Student: Which surface does this minibinder cover on its target, a PadR family transcriptional regulator from Micrococcales?

The target's sequence is MVLGFLPLALRGIGSLRVHIDKDLVAASATPLVLGILADGDLHGYAILKRVGELSQGRMQWTDGMLYPLLHRLERNGWVCAEWGVSDAGRKRKHYALTASGREALVQRQAQWDVVADALRQVWNTLQAPGTAGAWA

The starting binder is SLDEIIADYEERLDYAMSLLELRQFEDEDKGETEASRAEKARLRSRIRALERILEGLRARRAQ

Co-folded model of the target and the binder:
């Protein structure tokens, strides 16, 4: 009985999207935004679109999540922002990563590497086959 | 203090302006709807109200 251990994606379930729970979204939000801004300055809507692209639509952020986070990152000194470019009454706020923010990103990457490694080790143990020598 | 109150309203104004900007850009990308038009109108009204409040508070501080 081999089919009982196959992931759903291997059995043709690959068209389904895994939705990421709010707690996981919140836990990853800081390193994600800092990492996005390390690649270039962006306005708020562009950050939201980039999050969606990176997660292939599996992670949906709202403005109610984004702007409080950006405000916290500014207060921490990790992100700076300015209103600029006026276009027929349109103003645009651009966000940029600071030097302190780059340092914070490195620290967050290291922390997430530890967490991810621990989780993978535990999950690999759970996926270990019981007998089938082809899995050893 | 009056300075702390002004700073709080300045943060509220910045947030409202940020939401309006996001809605405007979203509408350009996806097309405006009746709901999005109504929300932008509400945000513009809130921005004007916050600007009036700040004008009054700043005038009191400047005396």
């Amino acid at each position: 009985m081999v089919l009982g251990f196959l992931p759903l994606a291997l059995r043709g379930i690959g068209s389904l999207r895994v939705h990421i729970d709010k707690d996981l979204v919140a836990a990853s939000a800081t390193p994600l935004v800092l990492g996005i801004l390390a690649d270039g300055d962006l306005h708020g809507y562009a950050i939201l679109k980039r999050v969606g692209e990176l997660s292939q639509g599996r992670m949906q952020w709202t403005d109610g999540m984004l702007y409080p986070l950006l405000h916290r990152l500014e207060r921490n000194g990790w992100v700076c922002a300015e209103w600029g470019v006026s276009d027929a009454g349109r103003k645009r706020k651009h966000y940029a990563l600071t030097a302190s923010g780059r340092e914070a990103l490195v620290q967050r990457q290291a922390q997430w590497d530890v967490v991810a490694d621990a989780l993978r080790q535990v999950w690999n143990t759970l996926q270990a086959p019981g007998t089938a020598g082809a899995w050893a | 203090s009056l300075d702390e109150i002004i700073a709080d309203y300045e943060e509220r104004l910045d947030y409202a302006m940020s939401l309006l900007e996001l809605r405007q850009f979203e509408d350009e990308d996806k097309g405006e709807t009746e709901a999005s038009r109504a929300e932008k109108a509400r945000l513009r009204s809130r921005i004007r109200a916050l600007e009036r409040i700040l004008e009054g508070l700043r005038a009191r501080r400047a005396q």

Tutor: Its first helix lies across a helical patch containing Y45, L48, K49, D63, Y67 and H71, beside H43 in a loop and strands carrying W83 and R90 through K93. Those are target residues; any we mention numbered below 30 are the binder's. All structures and binding effects here are computed rather than measured, and may be mistaken.

Student: Does M17→K + E21→Q + D29→F make a stronger binder?

Tutor: No, it is predicted to be much weaker. M17 originally rests against W83 and K91, E21 hydrogen-bonds to the K93 backbone, and D29 engages Y45 and K49. The candidate has no reliable pose. Removing two acids and adding a lysine may suit this basic surface poorly.

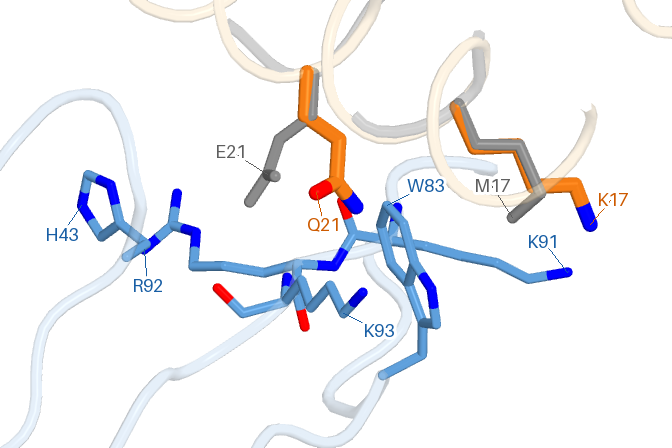
E21→Q and M17→K laid onto the earlier pose near W83, K91 and R92, with old side chains gray, new ones orange and target residues blue. Each close-up shows one of several predicted models, with close polar atoms joined by dashes; the description keeps to bonds found in a majority of the models.

Student: Is E11→G + F25→L + D29→E tolerated without loss of affinity?

Tutor: No, predicted affinity falls sharply. The substitutions alter E11's hydrogen bond partnership with H71, F25's packing against H43, Y45 and R92, and D29's reach toward K49. With no dependable pose, the cause stays unclear.

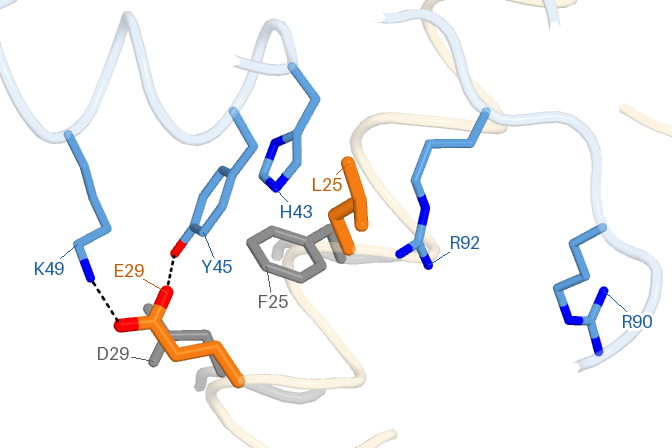
F25→L and D29→E near the target's H43, Y45, K49 and R92.

Student: With L22→F + F25→G, would the binder hold on more firmly?

Tutor: Yes, more firmly in the model, and this becomes the parent sequence. F22 keeps leucine's contacts with Y45, L48 and Y67 and also reaches G44 and D63, suggesting that the ring fills this hollow better. G25 only grazes Y45. E21 trades its K93 backbone bond for one to H43, and both E21 and E28 gain salt bridges to R92.

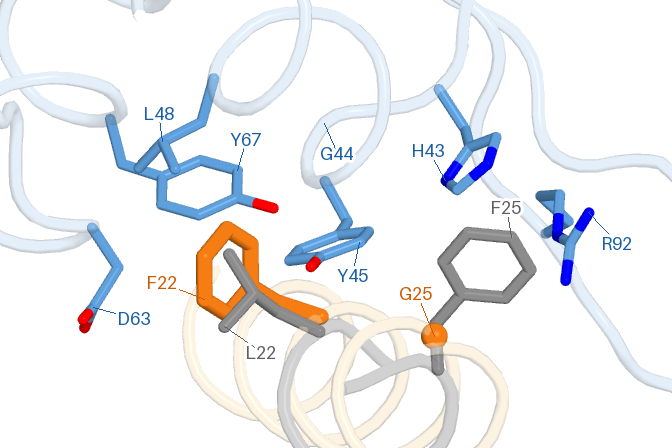
L22→F and F25→G among the target's G44, Y45, L48, D63 and Y67.

Student: Is the E11→Q + D29→L variant stronger than that parent sequence?

Tutor: No, the prediction is far weaker, with no convincing pose. E11 only rests on H71 in the parent sequence, whereas D29 bonds to Y45 and pairs with K49. Leucine can do neither, making it the likelier culprit.

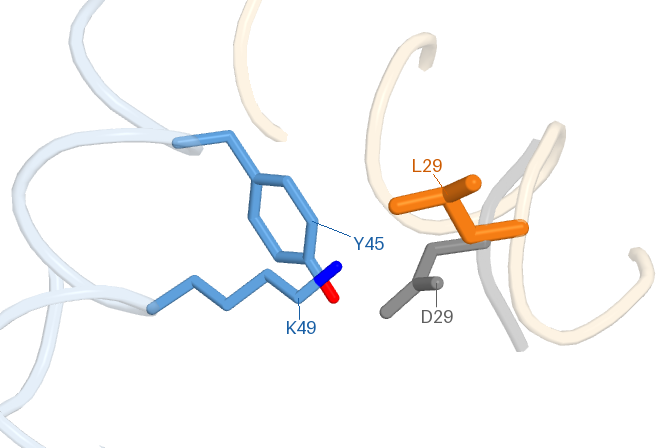
D29→L beside the target's Y45 and K49.

Student: Can the binder tolerate D14→W + F22→V + E26→T?

Tutor: No, it is expected to lose much of its affinity, and its placement becomes uncertain. Tryptophan cannot reproduce D14's salt bridge to K93, valine is much smaller than F22, and threonine shortens the side chain lying against Y45. Any of these could contribute.

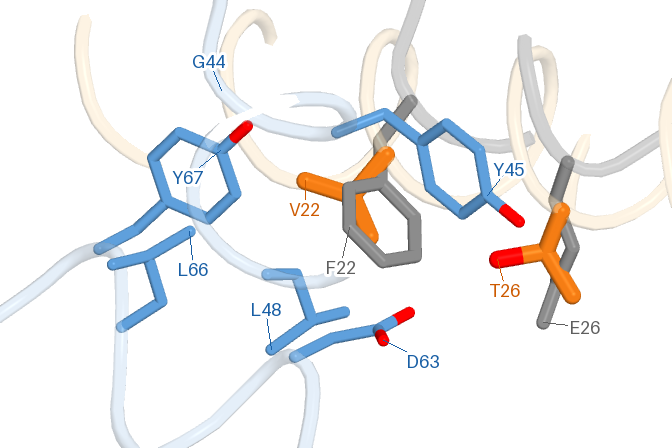
F22→V and E26→T near the target's Y45, L48 and Y67.

Student: Would E11→Q + Y15→E give a firmer grip?

Tutor: No, the predicted grip is about the same, so the parent sequence stays. The old side chains touch H71 and Y67 respectively, while neither replacement makes a lasting contact, and L19 also leaves Y67. This end of the interface seems to contribute little.

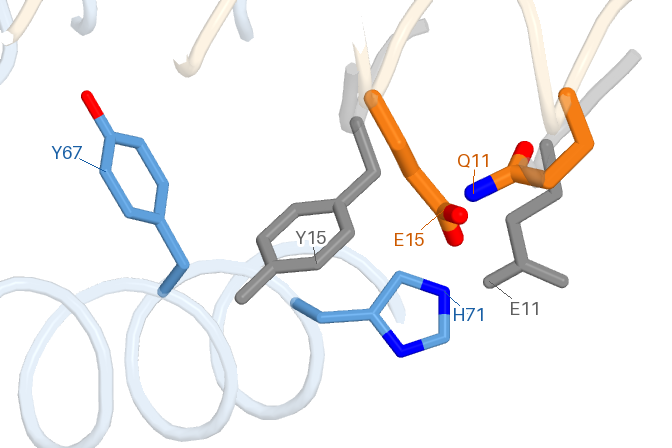
Y15→E and E11→Q beside the target's Y67 and H71.

Student: Does E21→S + E26→Y + E28→R bind more strongly?

Tutor: No, much more weakly by prediction, and no clear pose emerges. E21 pairs with R92, E28 with R90 and R92, and E26 leans on Y45. Losing all three acids while placing arginine near arginines plausibly replaces attraction with repulsion.

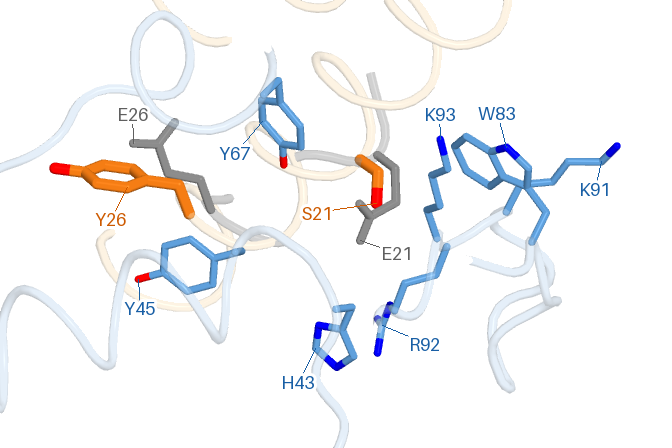
E21→S and E26→Y near the target's H43, Y45 and R92.

Student: Is affinity preserved with F22→E alone?

Tutor: No, computed affinity drops. The binder adopts a different pose, with E22 bonding to Y45 and pairing with K49 instead of sitting against L48 and Y67. New polar contacts apparently fail to repay the lost nonpolar packing.

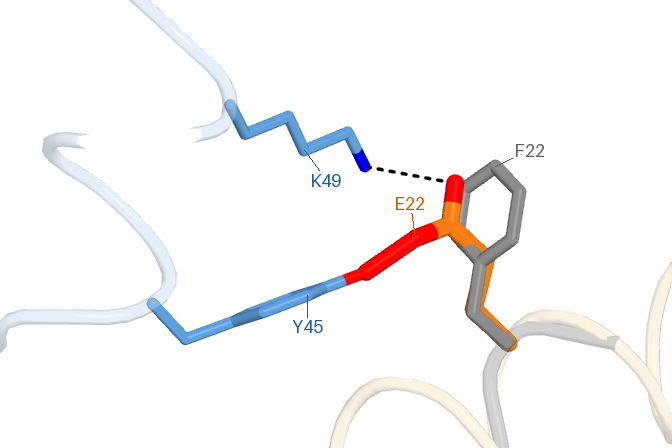
F22→E near the target's Y45 and K49, with the old binder laid onto the new pose.

Student: Would the binder hold more tightly with E21→R?

Tutor: No, far less tightly in the model, which finds no trustworthy pose. Glutamate here bonds to H43 and pairs with R92. Arginine reverses the charge and adds bulk, probably an awkward combination among these basic strand residues.

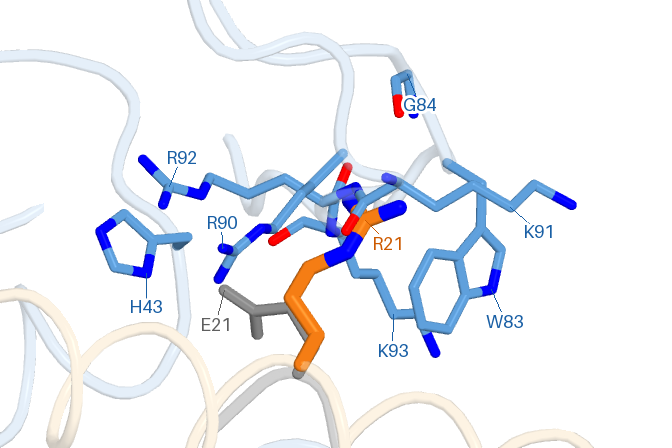
E21→R laid onto the earlier pose near the target's H43, R92 and K93.

Student: Is S18→D a stronger binder than the parent sequence?

Tutor: No, it is predicted to be weaker. Aspartate retains serine's contact with Y67 and adds bonds to H71 and K93, but D14 loses W83 and K93, and L19 loses Y67. The new acid may simply compete with an existing one.

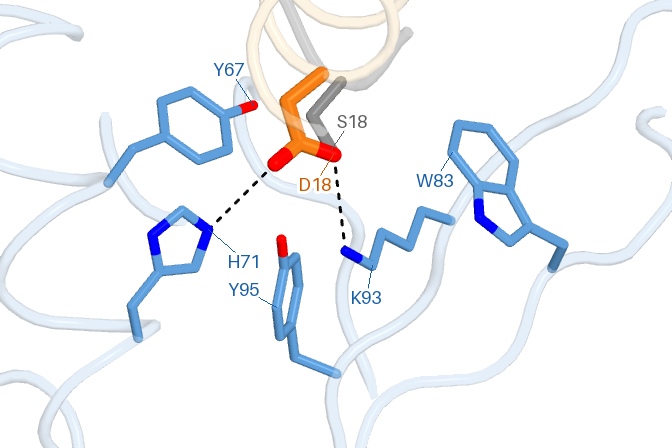
S18→D among the target's Y67, H71, W83 and K93.

Student: Is G25→L tolerated?

Tutor: Yes, predicted affinity even improves, giving a new parent sequence. Where glycine scarcely meets Y45, leucine nestles against H43, Y45 and R92. E21 returns to the K93 backbone, giving up its H43 bond and R92 salt bridge, and F22 loses G44. The added packing presumably outweighs those losses.

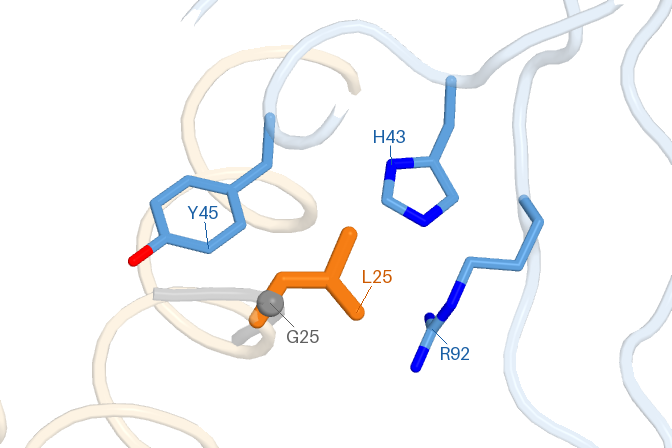
G25→L against the target's H43, Y45 and R92.

Student: Would E26→V + E28→L tighten the hold?

Tutor: No, the modelled hold is much looser. Valine still touches Y45, but L28 hardly reaches R90, and E28's salt bridges to R90 and R92 disappear. Their loss is the likeliest explanation, though the two substitutions are not separated.

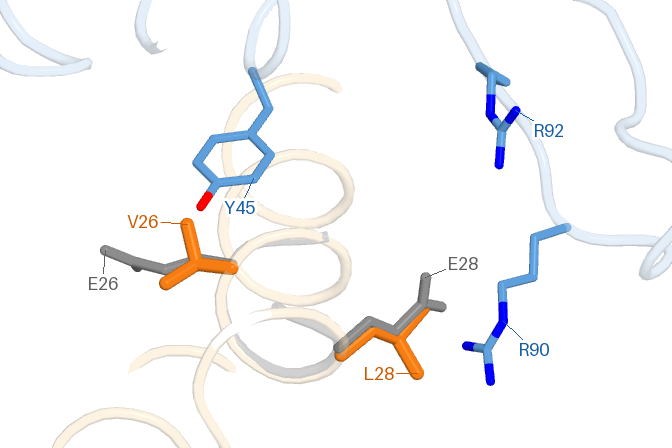
E28→L and E26→V near the target's Y45, R90 and R92.

Student: Does E21→A give stronger binding?

Tutor: No, predicted binding is weaker. Glutamate lies along R92 and bonds to the K93 backbone, while alanine merely brushes W83 and K91. F22 regains G44, but that apparently cannot replace the polar anchor.

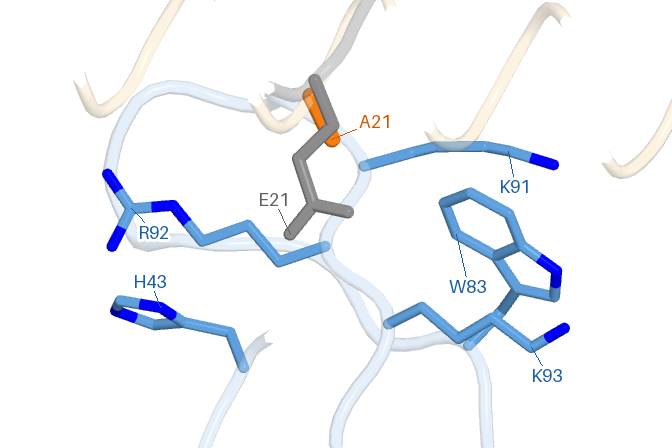
E21→A near the target's W83, K91, R92 and K93.

Student: Does F22→I + R23→Y + L25→M leave affinity intact?

Tutor: No, a large loss is predicted. I22 keeps only L48 from the ring's contacts, Y23 replaces the D63 salt bridge with a hydrogen bond, and M25 misses H43. E21's backbone bond and E28's pairing with R92 also vanish, so the damage may be shared.

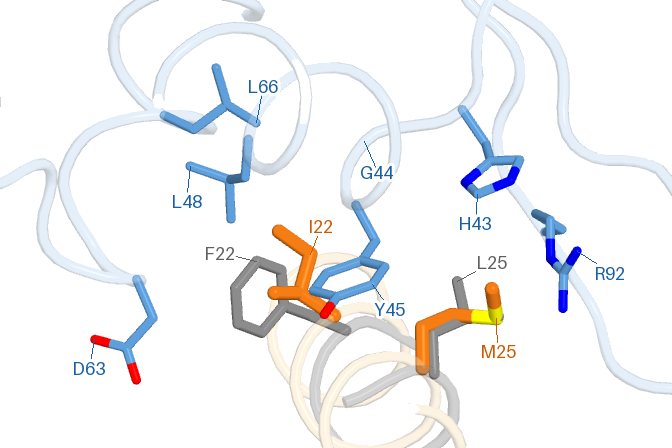
F22→I and L25→M near the target's H43, Y45, L48 and R92.

Student: Would the binder grip more firmly with E21→D + Q24→D + L25→G?

Tutor: Yes, more firmly by prediction, and all three enter the parent sequence. D21 keeps the K93 backbone bond while adding a salt bridge to R92 and contact with W83. D24 pairs with R90, which glutamine hardly touches. G25 gives up leucine's packing, but F22 regains G44, the S18 backbone bonds to Y67, and D29 settles against K49. Short acids seem to suit these strands. Glycine itself earns no separate credit, since leucine outperforms it in the earlier single substitution.

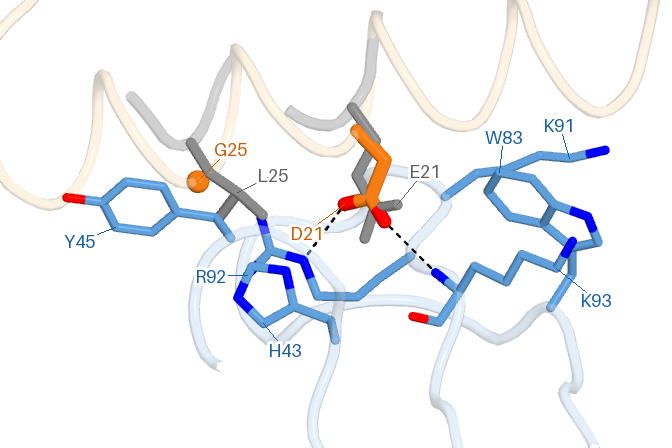
E21→D and L25→G near the target's Y45, W83, R92 and K93.

Student: Is R23→W + D24→E + G25→I stronger than that?

Tutor: No, it is expected to be far weaker. E24 keeps the R90 pairing and I25 adds packing against H43, Y45 and R92, but W23 forfeits the D63 salt bridge. The recent gains at S18, F22 and D29 disappear too, though S18 finds K93. Filling position 25 is evidently no guarantee.

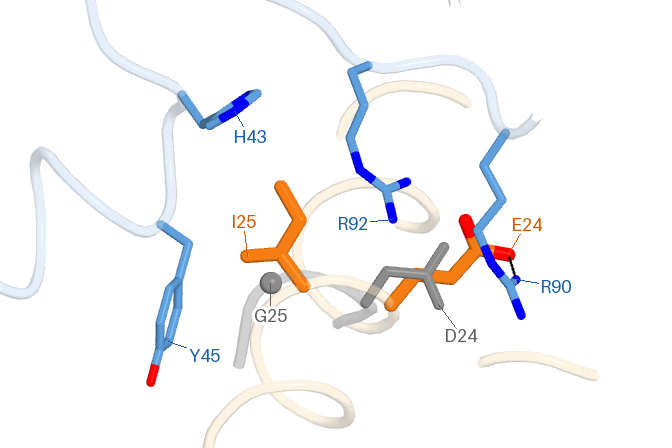
G25→I and D24→E near the target's H43, Y45, R90 and R92.

Student: Is F22→D + E26→A tolerated?

Tutor: No, computed affinity drops steeply. Like glutamate before it, D22 turns to Y45 and K49 in an altered pose, while A26 loses contact with Y45. This again suggests that an acid cannot stand in for the ring.

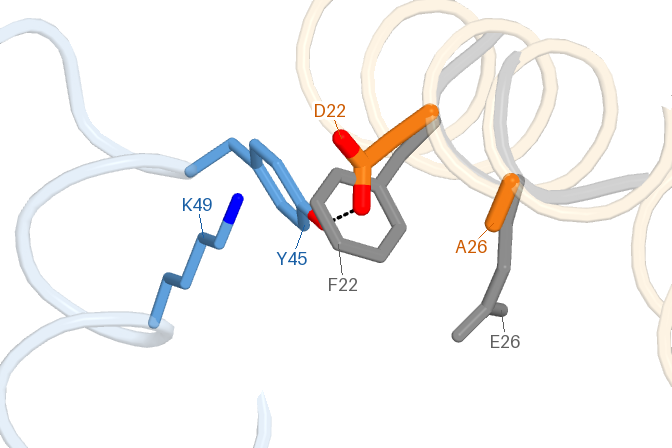
F22→D and E26→A near the target's Y45 and K49, with the old binder laid onto the new pose.

Student: Would the hold be firmer with F22→L?

Tutor: No, it is less firm in the model. Leucine touches only Y45, whereas phenylalanine also reaches G44, L48, D63 and Y67. Because this substitution comes alone, it supports a need for the ring's size and shape beyond simple hydrophobicity.

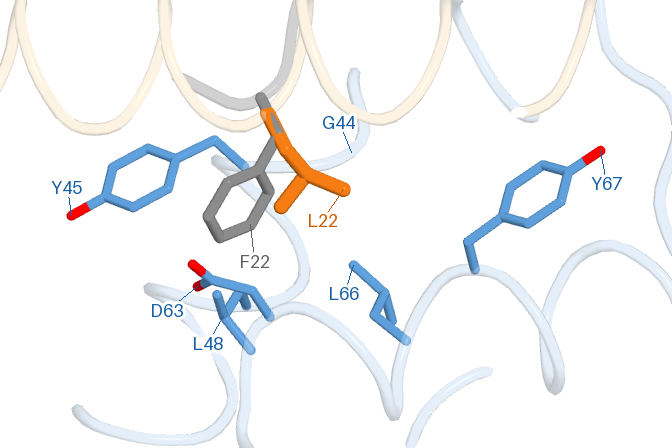
F22→L among the target's G44, Y45, L48, D63 and Y67.

Student: Does F22→K + R23→N make a stronger binder?

Tutor: No, a much weaker one is predicted. K22 lies against Y45, L48 and Y67 and pairs with D63, but N23 loses arginine's salt bridge to that same residue. The S18 backbone bond and D29's packing on K49 also go. A flexible, charged chain probably replaces the ring poorly.

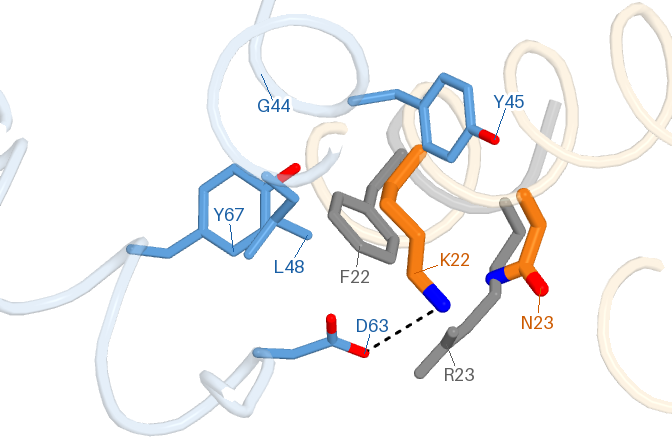
F22→K and R23→N near the target's Y45, L48, D63 and Y67.

Student: Which design comes out best overall?

Tutor: The one carrying E21→D + L22→F + Q24→D + F25→G relative to the start. It is predicted to bind far better, with a confidently modelled interface.

Its sequence is SLDEIIADYEERLDYAMSLLDFRDGEDEDKGETEASRAEKARLRSRIRALERILEGLRARRAQ

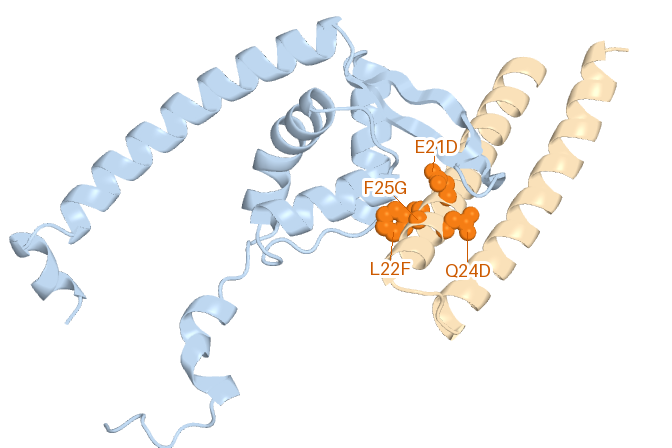
The whole final complex, with the target pale blue, the binder pale orange and side chains that differ from the start as orange spheres.

Student: So what does this target want from a binder?

Tutor: The predictions favor phenylalanine at 22, fitted among the target's G44, Y45, L48, D63 and Y67, and acids facing the basic residues nearby: D21 at R92 and the K93 backbone, D24 at R90, and E28 at both arginines. They also favor keeping D14 at W83 and K93, R23 at D63, and D29 at Y45 and K49, although those positions change only alongside others. Positions 11 and 15 look forgiving, while 25 takes leucine or glycine depending on its neighbors. The predictions discourage smaller or charged residues at 22, alanine or arginine at 21, an extra acid at 18, and stripping away the acids that face the target's strands.